The surface covered by this nanobody is a mostly helical patch, edged by loops, on a DM2 domain-containing protein from Marchantiales. It mixes aromatic and aliphatic side chains with several lysines and arginines. No binding has been measured here: every structure and outcome is a prediction.

Target, possibly one domain of the protein: MVLPAVKAAAAAAAKAAKKAAPKVPKAPGAVGSHGLTKAFTVSPALKKFVGTAEISRTETMKKLWAYIKDKNLQDPMAKREIVCDETLKQLFPEKERINFLEIPRLLSAHFPKKGQS

Starting nanobody, numbered sequentially rather than by an antibody scheme: QVQLVESGGGLVQAGGSLRLSCAASGSILDAYLMGWYRQAPGKQRELVAAIIMEGSTVYADSVKGRFTISRDNAKNTVYLQMNSLKPGDTAVYYCNLYKLDGDRWRFYWGQGTQVTVSS

In silico complex, binder last:
């Protein structure tokens, strides 16, 4: 038995962690029966937008729409149209405006293709 | 596969009201969009109203202020309250769901319910 006293580094650098990076909240309801909540490794651009390297398609869509509403990016004269700001242009290159029905297809480009990358 | 069943259509006089219901055979909580389209004879199907994920709603200009879309997630049902109906609202109304199915986003459509507004 050799566990002894290797208390080596009790270097209790206690200045802890006051500033913790937000540990990713593991939502308990992650039920990936059809991939609805299954997380995937996403593109670098999407990772920058959502703040994590892995996220589900549905959670990504929720975060995107929360962003769109927070920044008031829907055209007030045509609410089906989203006017892309610089942040959204990083996700959707060459798009100044997008129609809300295009968004699922456009986001899918940031996820692995079926069966692989 | 999700099935959608519309109900509540019928004949109504101009100025009247109808409430359409669309029951889904599965959960609508993860839908990107739930909405109503309509198609009058000889015309293309057009969006009437939709609830987008996170609760944003959109309406066709011709129905703003008269129609209200809502949903009951516990019943997997979306509703269209149609007030101040006009003859030009006469059409077949189709429920629509746009949701993730596996790793692909798919449209699902109901069979339609007829709304006829007489003058």
């Amino acid at each position: 038995m050799v566990l002894p006293a290797v208390k080596a580094a009790a270097a209790a650098a206690a200045k802890a962690a006051k500033k913790a990076a937000p540990k990713v909240p593991k939502a308990p309801g992650a039920v990936g029966s059809h991939g609805l909540t299954k997380a995937f490794t996403v593109s670098p651009a999407l990772k920058k937008f959502v703040g994590t390297a892995e996220i589900s398609r549905t959670e990504t869509m929720k975060k995107l729409w929360a962003y769109i509403k927070d920044k008031n990016l829907q055209d007030p004269m045509a609410k089906r149209e989203i006017v892309c700001d610089e942040t959204l242009k990083q996700l959707f290159p060459e798009k100044e405006r997008i129609n809300f029905l295009e968004i699922p297809r456009l986001l899918s480009a940031h996820f692995p293709k079926k069966g692989q990358s | 596969q999700v099935q959608l069943v519309e109900s509540g259509g019928g004949l109504v006089q101009a100025g009247g009201s109808l409430r359409l219901s669309c029951a889904a055979s599965g959960s609508i909580l993860d839908a990107y969009l739930m909405g109503w389209y309509r198609q009058a004879p000889g015309k293309q199907r057009e969006l009437v109203a939709a609830i987008i994920m996170e609760g944003s709603t959109v309406y066709a200009d011709s129905v703003k202020g008269r129609f209200t879309i809502s949903r009951d997630n516990a019943k997997n049902t979306v509703y269209l309250q149609m007030n101040s109906l006009k003859p030009g609202d006469t059409a077949v109304y189709y429920c629509n769901l746009y949701k993730l199915d596996g790793d692909r986003w798919r449209f699902y459509w109901g069979q339609g319910t007829q709304v006829t507004v007489s003058s």

All edits are to the binder, and each variant is compared with the parent sequence, the best design up to that point.

The first variant, Y32H/L33M, alters CDR1. Binder Y32 packs against target M61, W65, F100 and P104 and hydrogen-bonds to W65 and the F100 backbone, while binder L33 touches F100. The predicted outcome is a loss of affinity. In a shifted pose, M33 still reaches target F100, and H32 keeps both hydrogen bonds but no longer packs on F100. The smaller ring may fill the site less well.

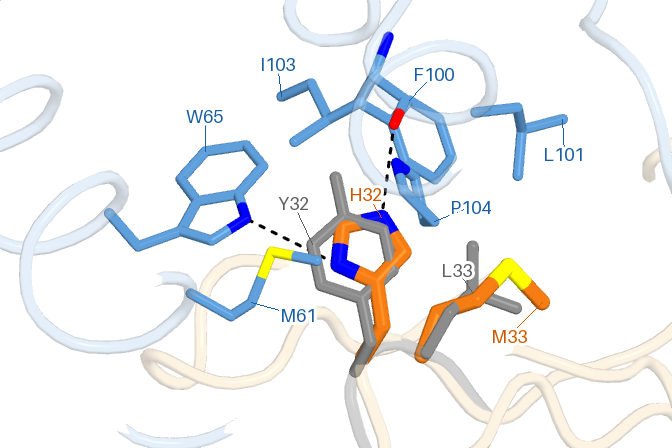
Y32H/L33M near target M61, W65, F100 and P104, with old side chains gray, new ones orange and target residues blue. Throughout, dashed lines are the polar contacts of just the one model drawn; the text follows the consensus of the predictions, so the two can differ.

Y32K/G102S replaces the same tyrosine, along with a CDR3 glycine that has no steady target contact. The complex seems far more loosely bound, and no reliable pose emerges. A charged lysine is probably a poor match for the nonpolar groups around position 32.

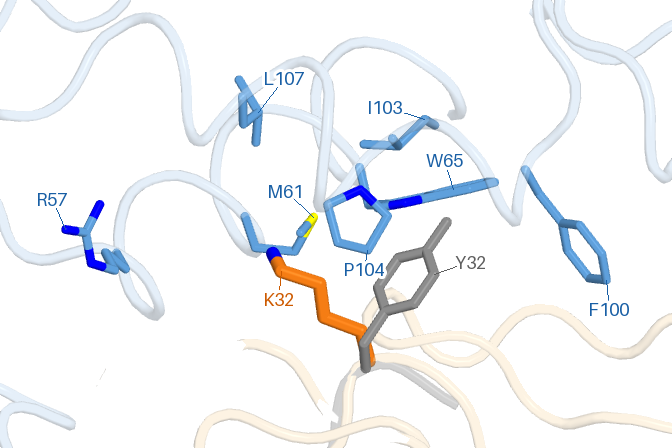
Y32K beside target M61, W65, F100 and P104.

Y32E/Y98T removes both Y32 and a CDR3 tyrosine that rests on target P104. Contact with the target should weaken sharply. The binder cannot be placed with confidence, plausibly because two rings that cover that proline are gone.

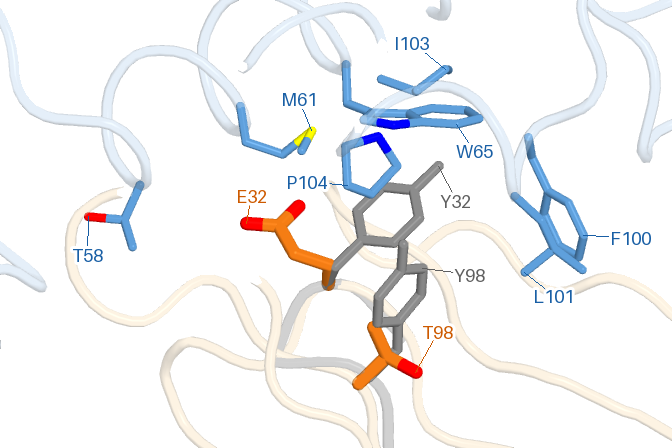
Y32E/Y98T near target M61, W65, F100 and P104.

Y32R/L100F/D103I combines an edit to Y32 with two in CDR3, where L100 lies against target R57 and D103 grazes target R57 and K114. A large loss of affinity is predicted. With three edits and no dependable structure, the cause cannot be assigned.

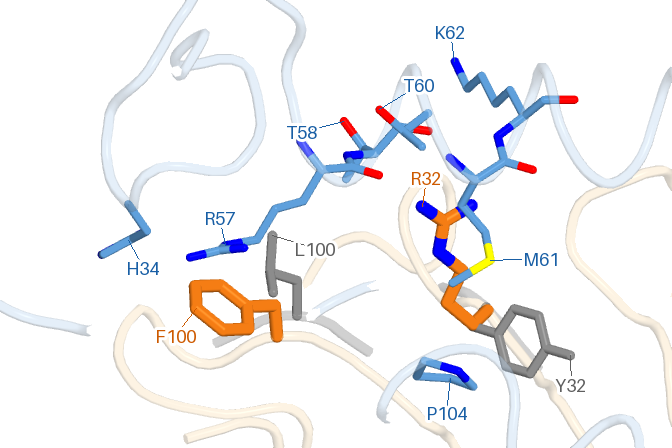
Y32R/L100F near target R57, T58, M61 and P104.

Y32M/D103A again replaces the tyrosine and the lightly engaged aspartate. The modelled complex seems much looser and has no settled arrangement. Methionine is nonpolar, but it lacks a flat ring and a hydrogen-bond donor, so hydrophobicity alone may not suffice.

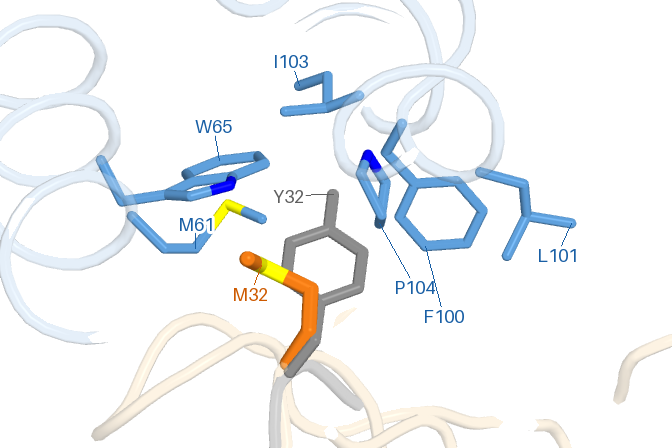
Y32M beside target M61, W65, F100 and P104.

D30E/Y32L/I52T changes Y32, a CDR1 aspartate that brushes target T58, and a CDR2 isoleucine packed against target W65 and F100. Binding should weaken greatly. No convincing pose is found, perhaps because L32 and T52 both offer less surface to those two aromatic residues.

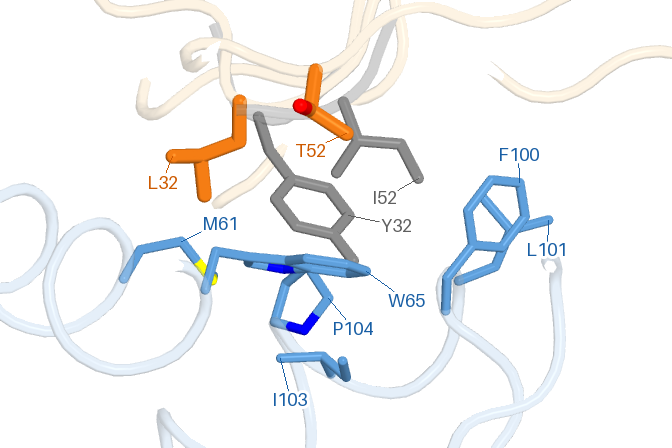
Y32L/I52T near target M61, W65 and F100.

Y32F/L33F removes the tyrosine's hydroxyl and enlarges the neighboring leucine, both at target F100. The prediction is a steep loss of affinity, with no trustworthy pose. The hydroxyl's hydrogen bonding may be needed, or F33 may crowd the interface; this pair cannot separate the two.

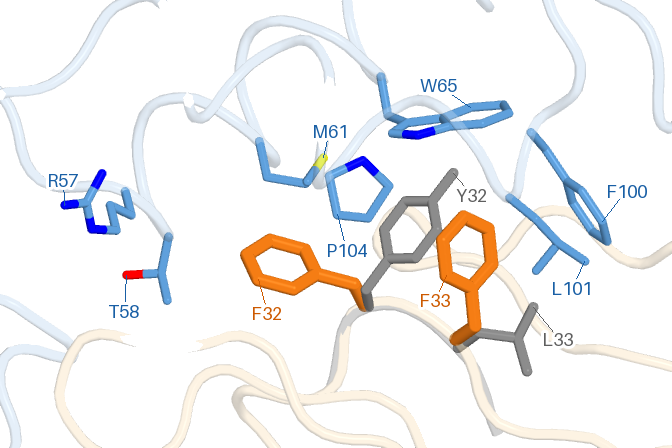
Y32F/L33F near target M61, W65, F100 and L101.

E54G/S56F lies in CDR2. Binder E54 packs on target K62 and W65 and makes a backbone hydrogen bond to K69, while binder S56 hydrogen-bonds to target Q74. The complex seems more loosely bound in the model. F56 settles against target W65, K69 and Q74, but G54 only skims K62. As the pose moves, binder Y32 loses its packing on W65 and binder K64 approaches the like-charged target K79. These costs may outweigh the new ring's contacts.

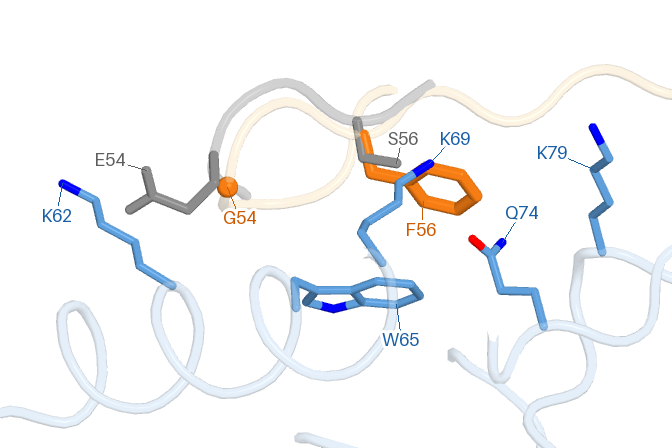
E54G/S56F near target K62, W65, K69 and Q74.

D30T/Y32L edits the aspartate near target T58 together with Y32. Contact should weaken severely, and the binder's placement is unresolved. Since I52 is intact this time, suspicion falls on the leucine, although T30 could contribute.

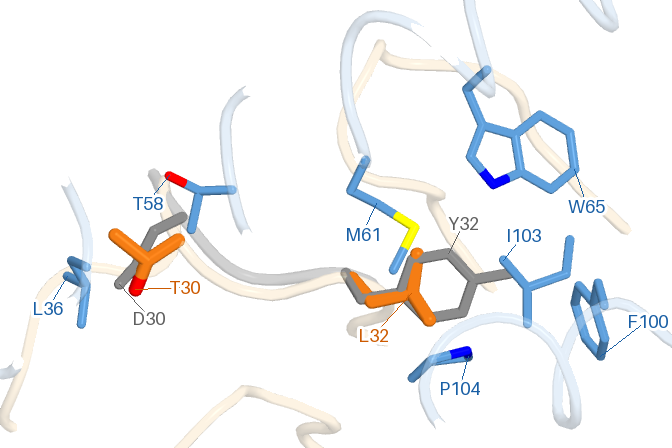
D30T/Y32L near target L36, T58, M61 and W65.

L33Y/D103K replaces the leucine on target F100 and the aspartate at the edge of target R57 and K114. Predicted affinity falls steeply. The pose shifts, with Y33 on target F100 and L101 and K103 against target K114. Added contacts need not help: a ring may be too bulky at 33, and the lysine brings positive charge to an already positive area.

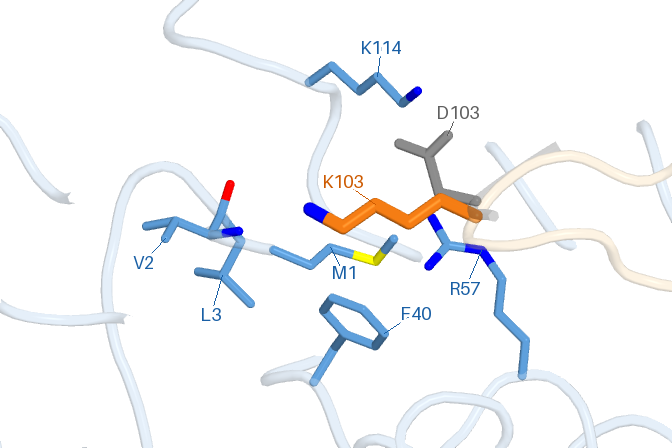
D103K near target R57 and K114.

S56F/W105Y replaces the serine bonded to target Q74 and a CDR3 tryptophan lying on target R57, M61 and P104. The complex seems more tightly bound in the model, and this variant becomes the parent sequence. Y105 keeps M61 and P104, while F56 covers target W65, K69 and Q74. In the adjusted pose, binder M53 gains W65, and binder E54 loses its contacts with W65 and K69. Burying more nonpolar surface around W65 is a plausible benefit, but neither edit is tested alone.

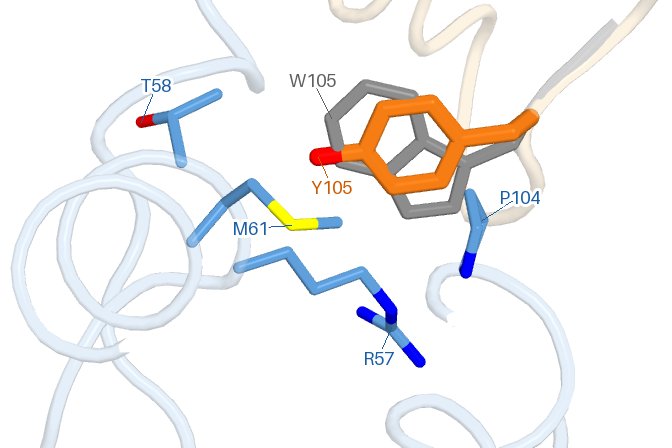
W105Y beside target R57, M61 and P104.

Y32E/Y105W restores the tryptophan and replaces Y32; both outgoing tyrosines touch target M61 and P104. Binding should weaken drastically, and no credible pose results. The starting design accommodates W105, so a charge among the nonpolar neighbors of position 32 is the likelier cause.

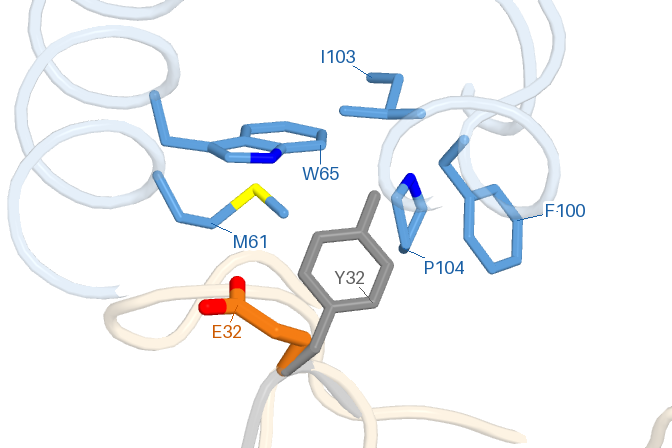
Y32E beside target M61, W65, F100 and P104.

I52V/E54M trims the isoleucine on target W65 and F100 and replaces a glutamate that now has no steady contact. The predicted outcome is a gain of affinity, and both edits are carried forward. The pose shifts, V52 retains both aromatic partners, and M54 packs on target W65 and A66 with a backbone hydrogen bond to K69. Methionine probably suits this nonpolar stretch of helix better than a carboxylate does, though valine may share the credit.

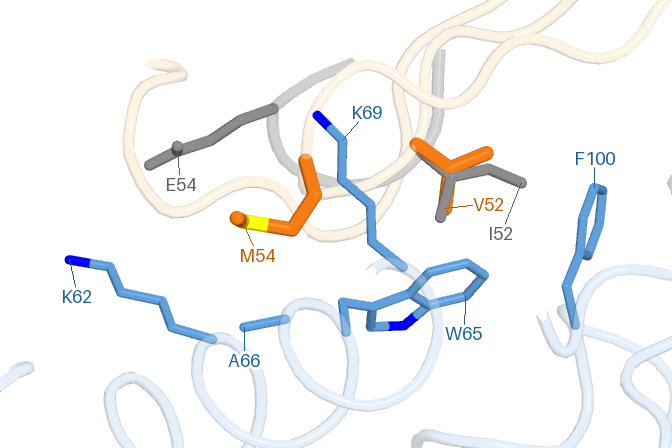
I52V/E54M near target W65, A66, K69 and F100.

F56I/Y105D removes two rings, one on target W65, K69 and Q74 and the other on target M61 and P104. The modelled complex seems looser. I56 no longer reaches Q74, and D105 trades its packing for a salt bridge with target R57. Binder L100 picks up M61 and P104 as the pose changes, but binder D30, L47 and D103 lose contacts. The salt bridge apparently does not repay these losses.

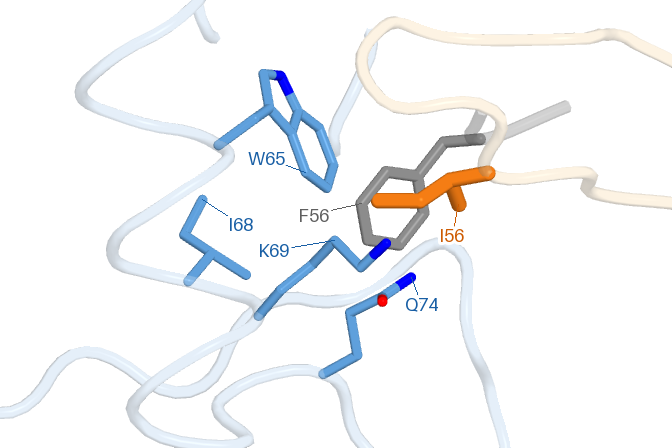
F56I beside target W65, I68, K69 and Q74.

L29S/D30G/V58F spans CDR1 and CDR2. Binder L29 has no steady contact, D30 now leans on target L36, and V58 touches target K79 and F100. Contact should strengthen, and all three edits join the parent sequence. S29 and G30 touch the target only lightly, whereas F58 spans target K79, R80 and F100. In the new pose, binder L47 leaves R80, binder F56 gains target I68, and binder Y32 regains a hydrogen bond to W65 that had lapsed. The larger ring may bridge the target's loop and helix, while the smaller CDR1 residues may ease the fit.

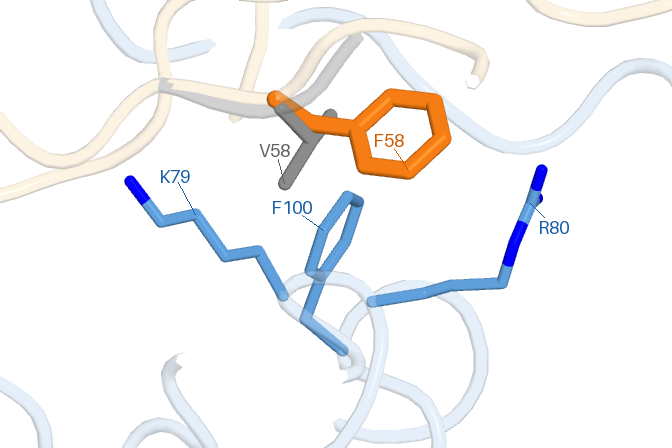
V58F beside target K79, R80 and F100.

G35L/F56Y enlarges a CDR1 glycine with no steady contact and adds a hydroxyl to the ring on target W65, I68, K69 and Q74. A large loss of affinity is predicted. L35 scarcely reaches target L101, and Y56 loses I68 and K69. The pose tips toward L101 as binder V52, M53 and M54 each lose a contact. Either the leucine's bulk or the hydroxyl could be displacing CDR2.

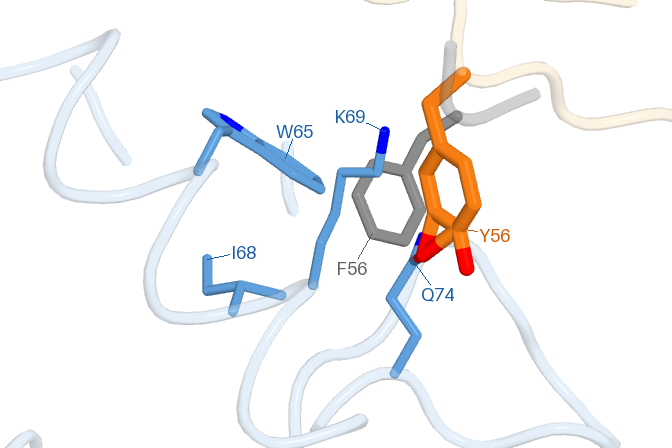
F56Y beside target W65, I68, K69 and Q74.

The best design carries L29S/D30G/I52V/E54M/S56F/V58F/W105Y. It is predicted to bind far better than the start, with a confidently modelled interface.

Final sequence: QVQLVESGGGLVQAGGSLRLSCAASGSISGAYLMGWYRQAPGKQRELVAAIVMMGFTFYADSVKGRFTISRDNAKNTVYLQMNSLKPGDTAVYYCNLYKLDGDRYRFYWGQGTQVTVSS

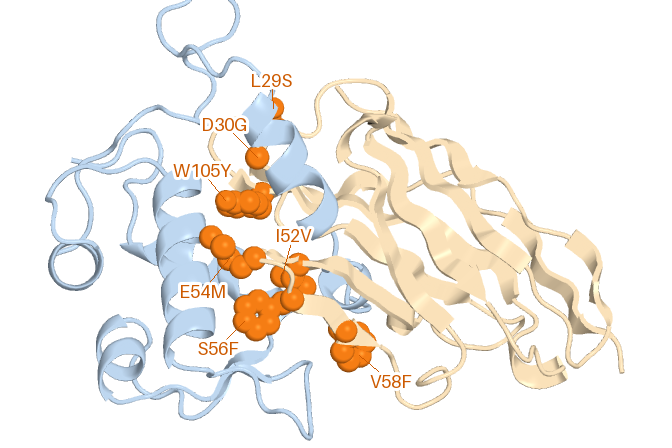
The final complex, with the target pale blue, the binder pale orange and the changed side chains as orange spheres.

The predictions favor a binder that covers target M61, W65, F100 and P104 with nonpolar side chains anchored by Y32, whose ring packs among them while it hydrogen-bonds to W65 and the F100 backbone. Every variant lacking this tyrosine fares worse, although each has other edits too, and only the histidine variant keeps a pose. In CDR2, the favored set is V52, M53 and M54 around target W65, F56 reaching target I68 and K69, and F58 on target K79, R80 and F100. In CDR3, it is Y98 and Y105 over target P104, with L100 and the D103 backbone at target R57. Small residues are accommodated at binder positions 29 and 30.

The predictions disfavor variants with charge at binder position 32, a ring at 33, glycine at 54 or lysine at 103, as well as the pairs G35L/F56Y and F56I/Y105D. Because the edits come in groups, these cautions are inferences. Despite its many basic residues, this surface appears to reward well-fitted nonpolar packing more than added acidic side chains.